Student: The target is a THUMP domain containing protein from Entamoeba histolytica: MKSFEDNTIKHDEKDDIDQQLAKELEALKKKNFIYDTGVECMLYCEVPYDAIQVVSQLFDGAKKEGIVMKETQKIVPLQKVVMASSMEKLLKSVKDLLNEIHTEKYNTFAISYNCRHNSNYSRDIVIKNVADLMPKEWKVNLKDPDVTVMIEIFYRGLGVSFVEGEVLKKYNHFNIQRYIQSE

The starting minibinder is: MRFDRPGVLIEATVPPELSPDEPFHEVLLAASSPLVRRLRILSADERRGRLRVELELRGGRTVTVEIRRRR

Here is the predicted structure of the unmutated complex.
Amino acid sequence: MKSFEDNTIKHDEKDDIDQQLAKELEALKKKNFIYDTGVECMLYCEVPYDAIQVVSQLFDGAKKEGIVMKETQKIVPLQKVVMASSMEKLLKSVKDLLNEIHTEKYNTFAISYNCRHNSNYSRDIVIKNVADLMPKEWKVNLKDPDVTVMIEIFYRGLGVSFVEGEVLKKYNHFNIQRYIQSE
Amino acid sequence: MRFDRPGVLIEATVPPELSPDEPFHEVLLAASSPLVRRLRILSADERRGRLRVELELRGGRTVTVEIRRRR
């Protein structure tokens, strides 16, 4: 039997990756890849791996190189993103992320809630229901929490992240302009 | 747009096609490639409109990309 697919050298992962990357870099030059959210001046860009890591590396590099952000204010990482259609989907997204982290490392939390161009959610109801999902051992600390549950609603999109307090402090709550200027 | 993947939400004061930060936003687009697992800004020259970015691919290889301002 002819093993055409077994020719690992010419069909191996390396060759395919180089060709795919070249295609994606060429598409980048067309400059139409950041998606409108439906909220003016708010854009969304999917990342296929750790969104907090991507934002952290971007912030660190920008500050190291002294990049001046003239019009970009915030760049917020979202670990779980779903359609903003129901409280059930919001709460499931929070629960799923909670199951993926080591909750025993933290004692305190806060909830950050921002909603633009969406009337399906009540701030007070969301905060209460999300707080009810947190481990019973976690206490609220609005000043200096060990972890913040970030909830971002932007028209049809809803994103959630669990962000360590040290990370939020380090990056000035993901305000790139403030971070670059800080010392 | 279908919202079912992790990502980055960008808040700006102008639409992206009018923003002088356009080259920086293009770094985010490179990070959105499924082939990339990490990125690092190596250098920036805003006067010349150039950014050099290192991309680490899933196979462990690194690639340096230069992004230039078109305007």

All structures and binding effects here are computed, and none of these binders has been made or measured.

What happens with T to K at position 13 and R to E at position 70, both in binder loops?

Tutor: The modelled interface is essentially unchanged, so the baseline stays. Binder K13 keeps the backbone pairing with target E71 and the contact with Q73, but loses threonine's additional hydrogen bonding to E71, which appears dispensable here. Position 70 stays clear of the target.

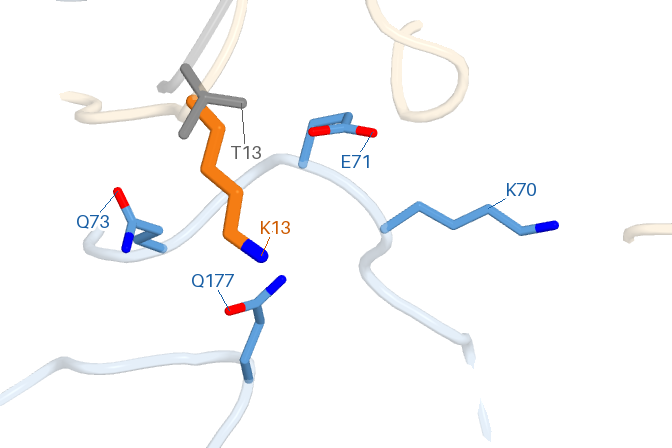
T to K at position 13 near target K70, E71 and Q73, with the old side chain gray, the new one orange and target residues blue. Only one of the repeated predictions is pictured each time, with dashes for its possible hydrogen bonds; the text counts only contacts that most of the models share.

Student: And F to V at position 3 with P to A at position 16, also in loops?

Tutor: The calculation has no preference, and the baseline stands. Binder F3 spreads across target Y44, V81, V82, M83 and F154, whereas valine reaches only V82 and M83. Binder M1 picks up V81, perhaps compensating. Alanine at 16 meets target L43 as proline does.

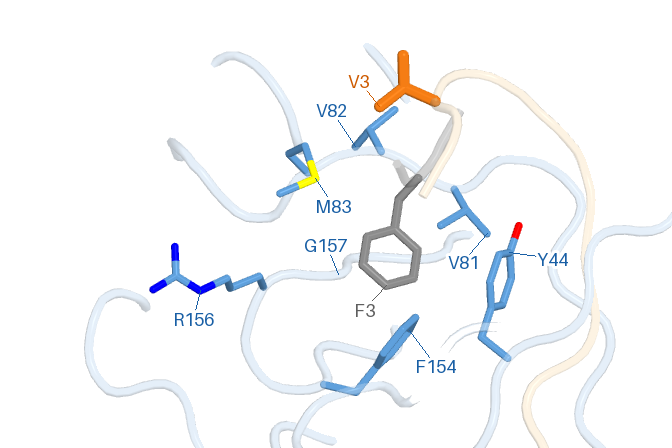
F to V at position 3, with target Y44, V81, V82, M83 and F154.

Student: What about A to S at position 12, in the first strand?

Tutor: The modelled interface improves, and this becomes the baseline. Either residue pairs with target C41 through the backbone, and the added hydroxyl finds no clear partner. Farther off, binder L39 gains contact with target L58, but the contacts don't really explain the improvement.

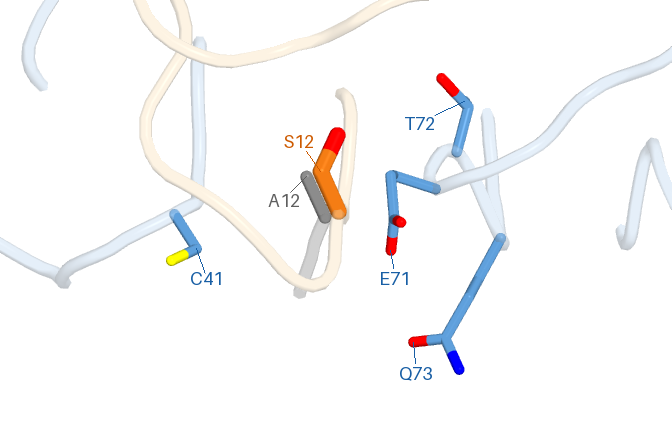
A to S at position 12, beside target C41, E71, T72 and Q73.

Student: How does L to F at position 39, in the second strand, fare?

Tutor: It is expected to bind about as well, so we keep leucine. Both side chains lie against Q57 and L58 on a target helix. The ring also reaches V54, while a hydrogen bond from the binder backbone to target Y49 disappears. There seems to be room for a larger hydrophobic group, without a net benefit.

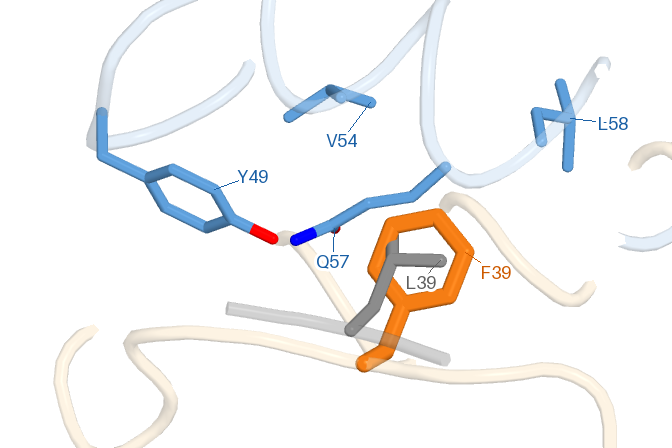
L to F at position 39, with target Y49, V54, Q57 and L58.

Student: Take E to I at position 26, in the helix, with S to A at position 33, in the following loop.

Tutor: That design is disfavored by the calculation. Neither residue at 26 engages the target. Binder S33 only grazes target E24, L28 and P48, and alanine loses the brush with E24. Elsewhere, binder F24 and L39 lose hydrophobic contacts with target I176 and L58, respectively. Neither change can be singled out.

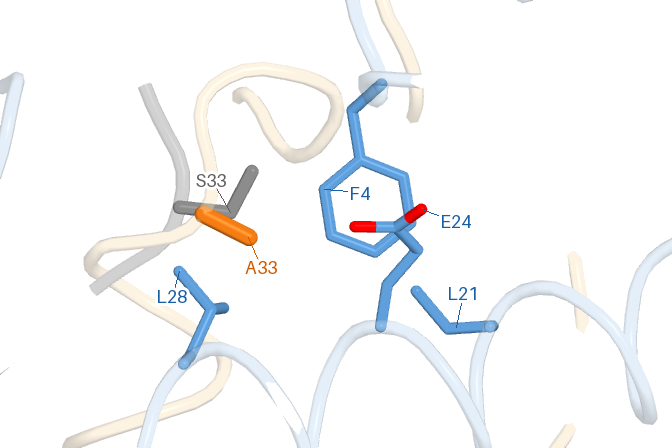
S to A at position 33, near target L21, E24 and L28.

Student: What of G to M at position 7, in the first strand, with P to S at position 15, in the loop beyond?

Tutor: A weaker binder is expected. Methionine adds contacts with target Y44, C45, E46 and V81, but glycine's backbone hydrogen bond to Y44 goes, as does binder F3's contact with that ring. Serine also meets target C41 more loosely than proline. Crowding at 7 or a floppier loop at 15 could be responsible.

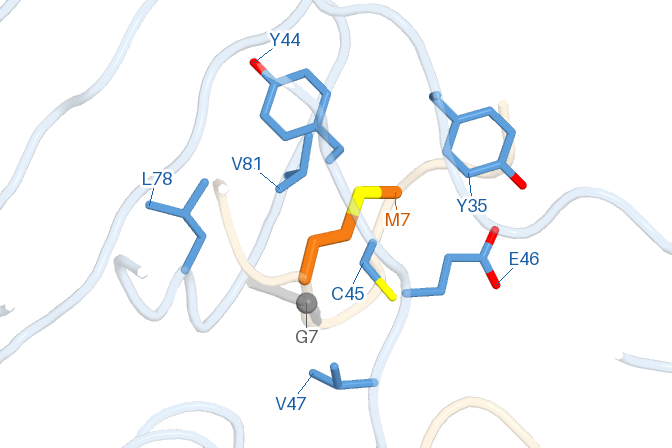
G to M at position 7, among target Y44, C45, E46, L78 and V81.

Student: And L to S at position 39?

Tutor: The modelled interface deteriorates. Serine keeps the backbone hydrogen bond to target Q57, but loses the one to Y49 and the side-chain contacts with Q57 and L58. Phenylalanine also gives up Y49 at no apparent cost, so the missing hydrophobic bulk is the likelier cause.

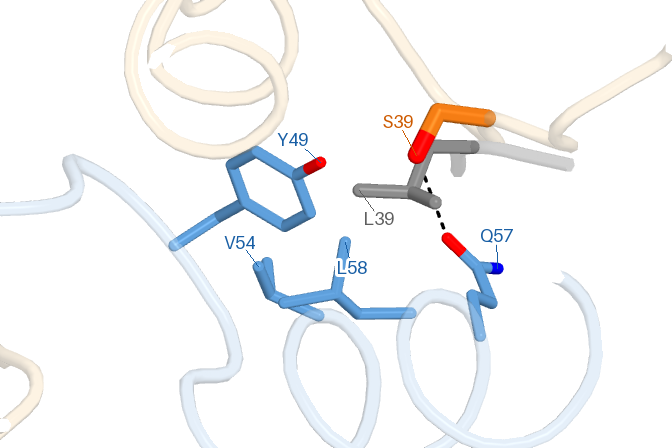
L to S at position 39, facing target Y49, V54, Q57 and L58.

Student: What does L to Q at position 29, in the helix, do?

Tutor: This design is favored by the calculation and becomes the baseline, alongside S12. Leucine rests against target N32, whereas glutamine hydrogen-bonds to the backbone of K31 and lies against I34. A target loop with available backbone groups plausibly suits a long side chain with a polar tip.

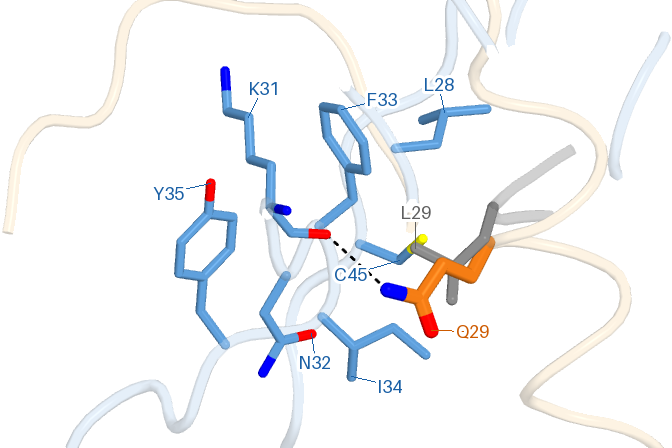
L to Q at position 29, with target K31, N32, F33 and I34.

Student: How about P to A at position 34, in the loop after the helix?

Tutor: The modelled interface deteriorates sharply. Proline only brushes target E24 and P48, and alanine has no lasting contact. So small a loss hardly explains the result. Proline restricts the backbone, so it may hold this binder loop in a useful shape.

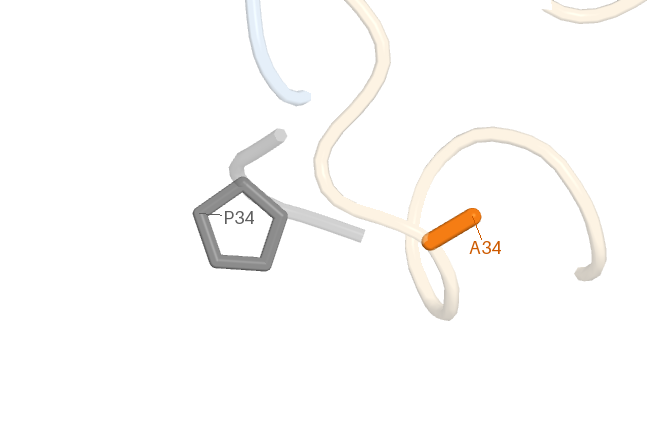
P to A at position 34, with the old binder laid onto the new pose and no target residue near enough to draw.

Student: And Q to V at position 29?

Tutor: It is expected to be a weaker binder. Valine still touches target I34, but has no polar group for the backbone of K31. With leucine also behind glutamine, that hydrogen bond looks like the valuable feature.

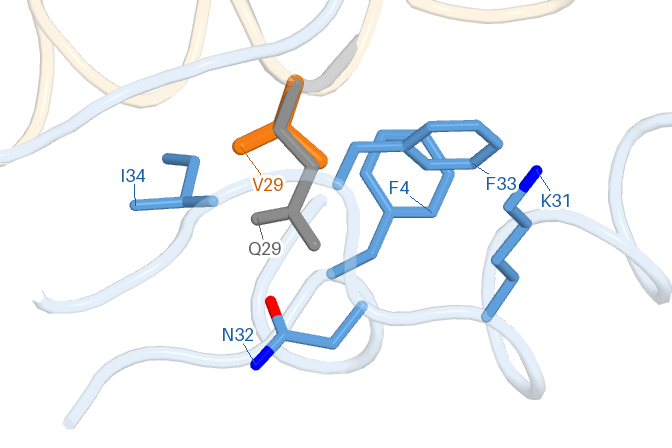
Q to V at position 29, beside target K31, N32, F33 and I34.

Student: What comes of L to R at position 28, in the helix, with G to A at position 59, in a loop?

Tutor: The calculation strongly disfavors it and cannot place the binder reliably, so the new contacts are unknown. In the baseline, binder L28 sits against target C45 and L58, a nonpolar spot where a charge would probably be costly. Binder G59 is off the interface, but replacing it could strain its loop, so the cause remains open.

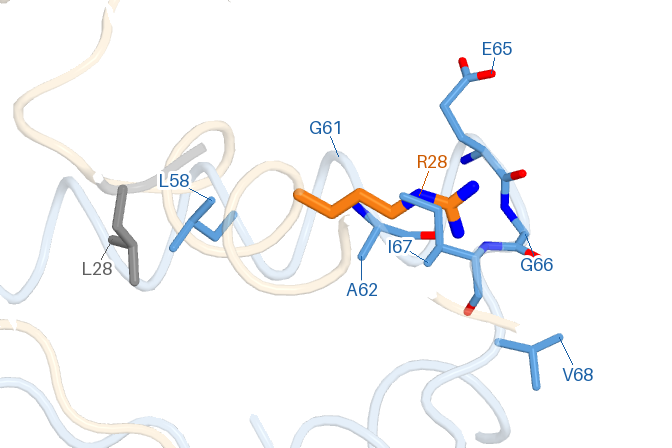
L to R at position 28, with the variant laid onto the earlier design's pose near target L58, A62, E65 and I67.

Student: Consider S to N at position 12 with L to V at position 39.

Tutor: The pair is disfavored by the calculation. Asparagine keeps the backbone pairing with target C41, adds side-chain contact there and hydrogen-bonds to T72. Valine loses leucine's contacts with target Q57 and L58 and the backbone bond to Y49. That resembles serine at 39, though asparagine may contribute too.

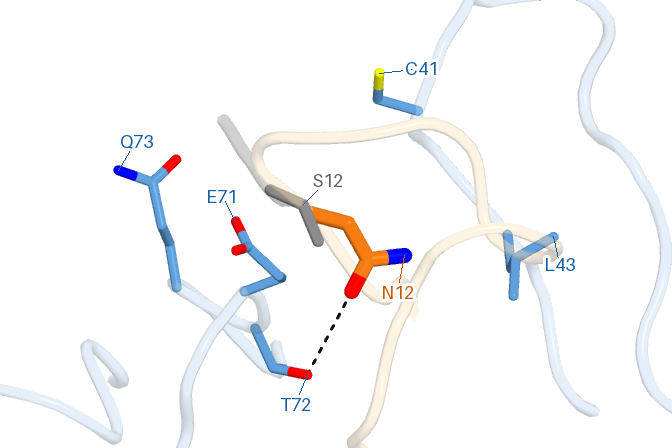
S to N at position 12, with target C41, L43, E71, T72 and Q73.

Student: What if L to V at position 39 comes with S to F at position 43, in the same strand?

Tutor: A much weaker binder is expected. Valine reaches target L58 this time, but still lacks leucine's side-chain contact with Q57 and the bond to Y49. Position 43 only skims target E65 with either residue. These contacts don't account for so large a drop, and neither change is isolated.

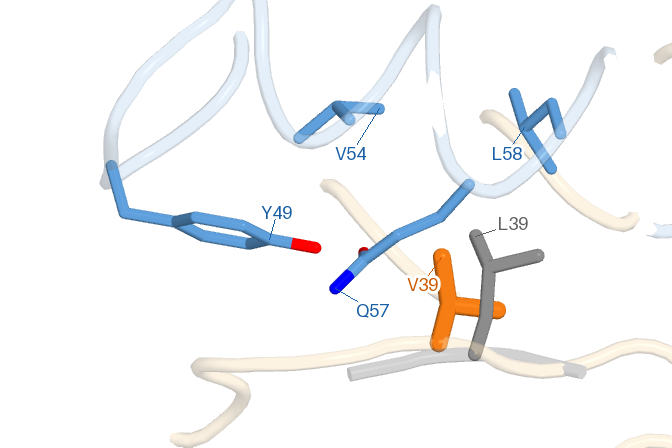
L to V at position 39, near target Y49, V54, Q57 and L58.

Student: And E to S at position 46, in a binder loop?

Tutor: The modelled interface deteriorates greatly. Glutamate lightly touches target G66, I67 and V68, while serine falls out of contact, and binder L39 loses target L58. The longer, charged side chain may help position this part of the binder, but the contacts alone leave the size of the effect unexplained.

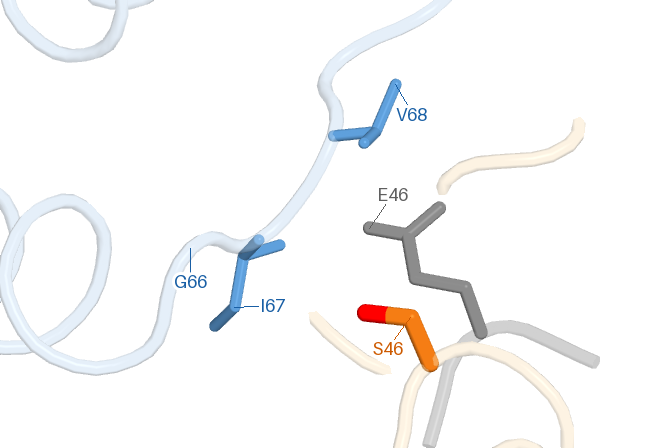
E to S at position 46, beside target G66, I67 and V68.

Student: How about E to P at position 22, just before the helix, with R to Y at position 69, in a loop?

Tutor: This design is strongly favored by the calculation, and both changes join the baseline. Glutamate at 22 has no stable contact, whereas proline settles against target I67 and M69. Its nonpolar ring suits them and may stiffen the loop. Binder M1 also takes over target Y44 and F154 from binder F3. Position 69 contacts the target with neither residue, so proline is the more visible explanation, but it is not tried alone.

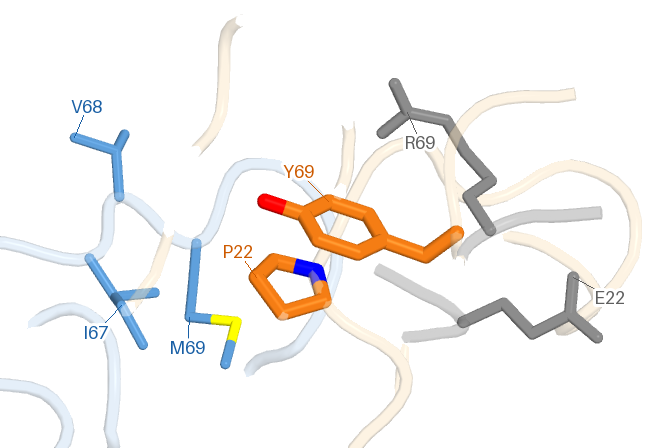
E to P at position 22 and R to Y at position 69, with the old binder laid onto the new pose and target I67, V68 and M69 drawn.

Student: What about E to R at position 11 and A to L at position 44, in the first and second strands?

Tutor: Predicted binding is about level, so the baseline stays. Arginine gives up glutamate's salt bridge to target R116 and sits near the like charges of K74 and R116. It keeps the backbone pairing, however, and adds a hydrogen bond to Q73 and contact with K74, which may offset that. Leucine at 44 meets target I67 as alanine does.

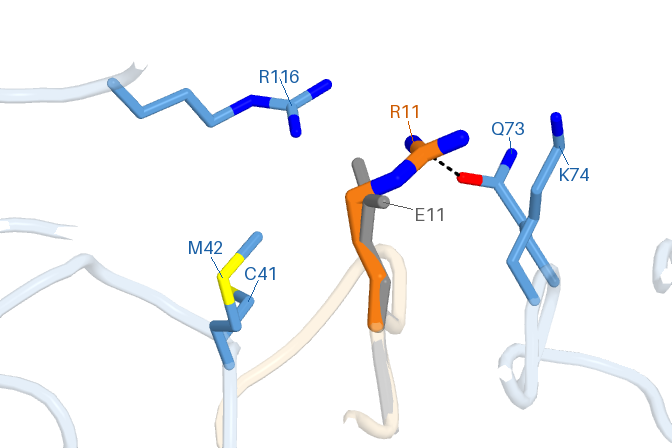
E to R at position 11, among target M42, Q73, K74 and R116.

Student: Which design comes out best overall?

Tutor: The one carrying S12, P22, Q29 and Y69, which is expected to be a much stronger binder than the start: MRFDRPGVLIESTVPPELSPDPPFHEVLQAASSPLVRRLRILSADERRGRLRVELELRGGRTVTVEIRYRR

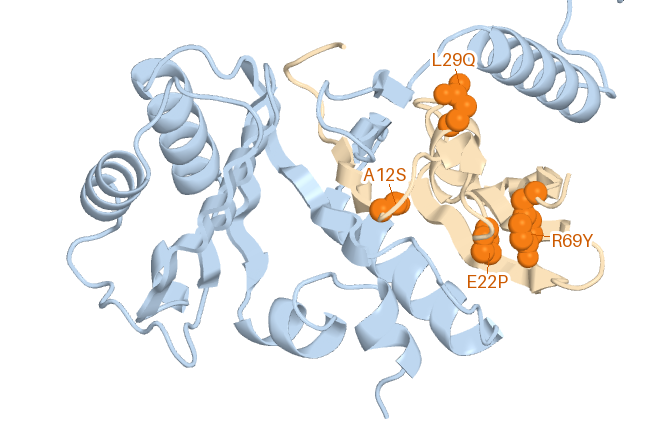
The whole final complex, with the target pale blue, the binder pale orange and side chains that differ from the start as orange spheres.

Student: So what does this target want from a binder?

Tutor: The predictions favor a strand at binder positions 7 to 12 whose backbone pairs with target C41, L43 and C45 and with the stretch from Q73 to L78. Binder V8, L9 and I10 supply hydrophobic contacts there, F24 and L28 cover the patch around target L58, and D21 hydrogen-bonds to target K70, E71 and T72. That much rests mainly on the modelled contacts.

The comparisons favor serine over alanine at binder position 12, a polar side chain such as glutamine at 29 to reach the target backbone, and a large hydrophobic one, leucine or phenylalanine, at 39. They also favor proline at 22, beside target I67 and M69, at least together with Y69. Positions 3, 11 and 13 appear more tolerant in the pairs tried.

The calculation disfavors serine at 39, valine at 29, and trading P34 for alanine or E46 for serine, however light their contacts look. Methionine at 7, arginine at 28 and valine at 39 also warrant caution, though each appears only alongside another change.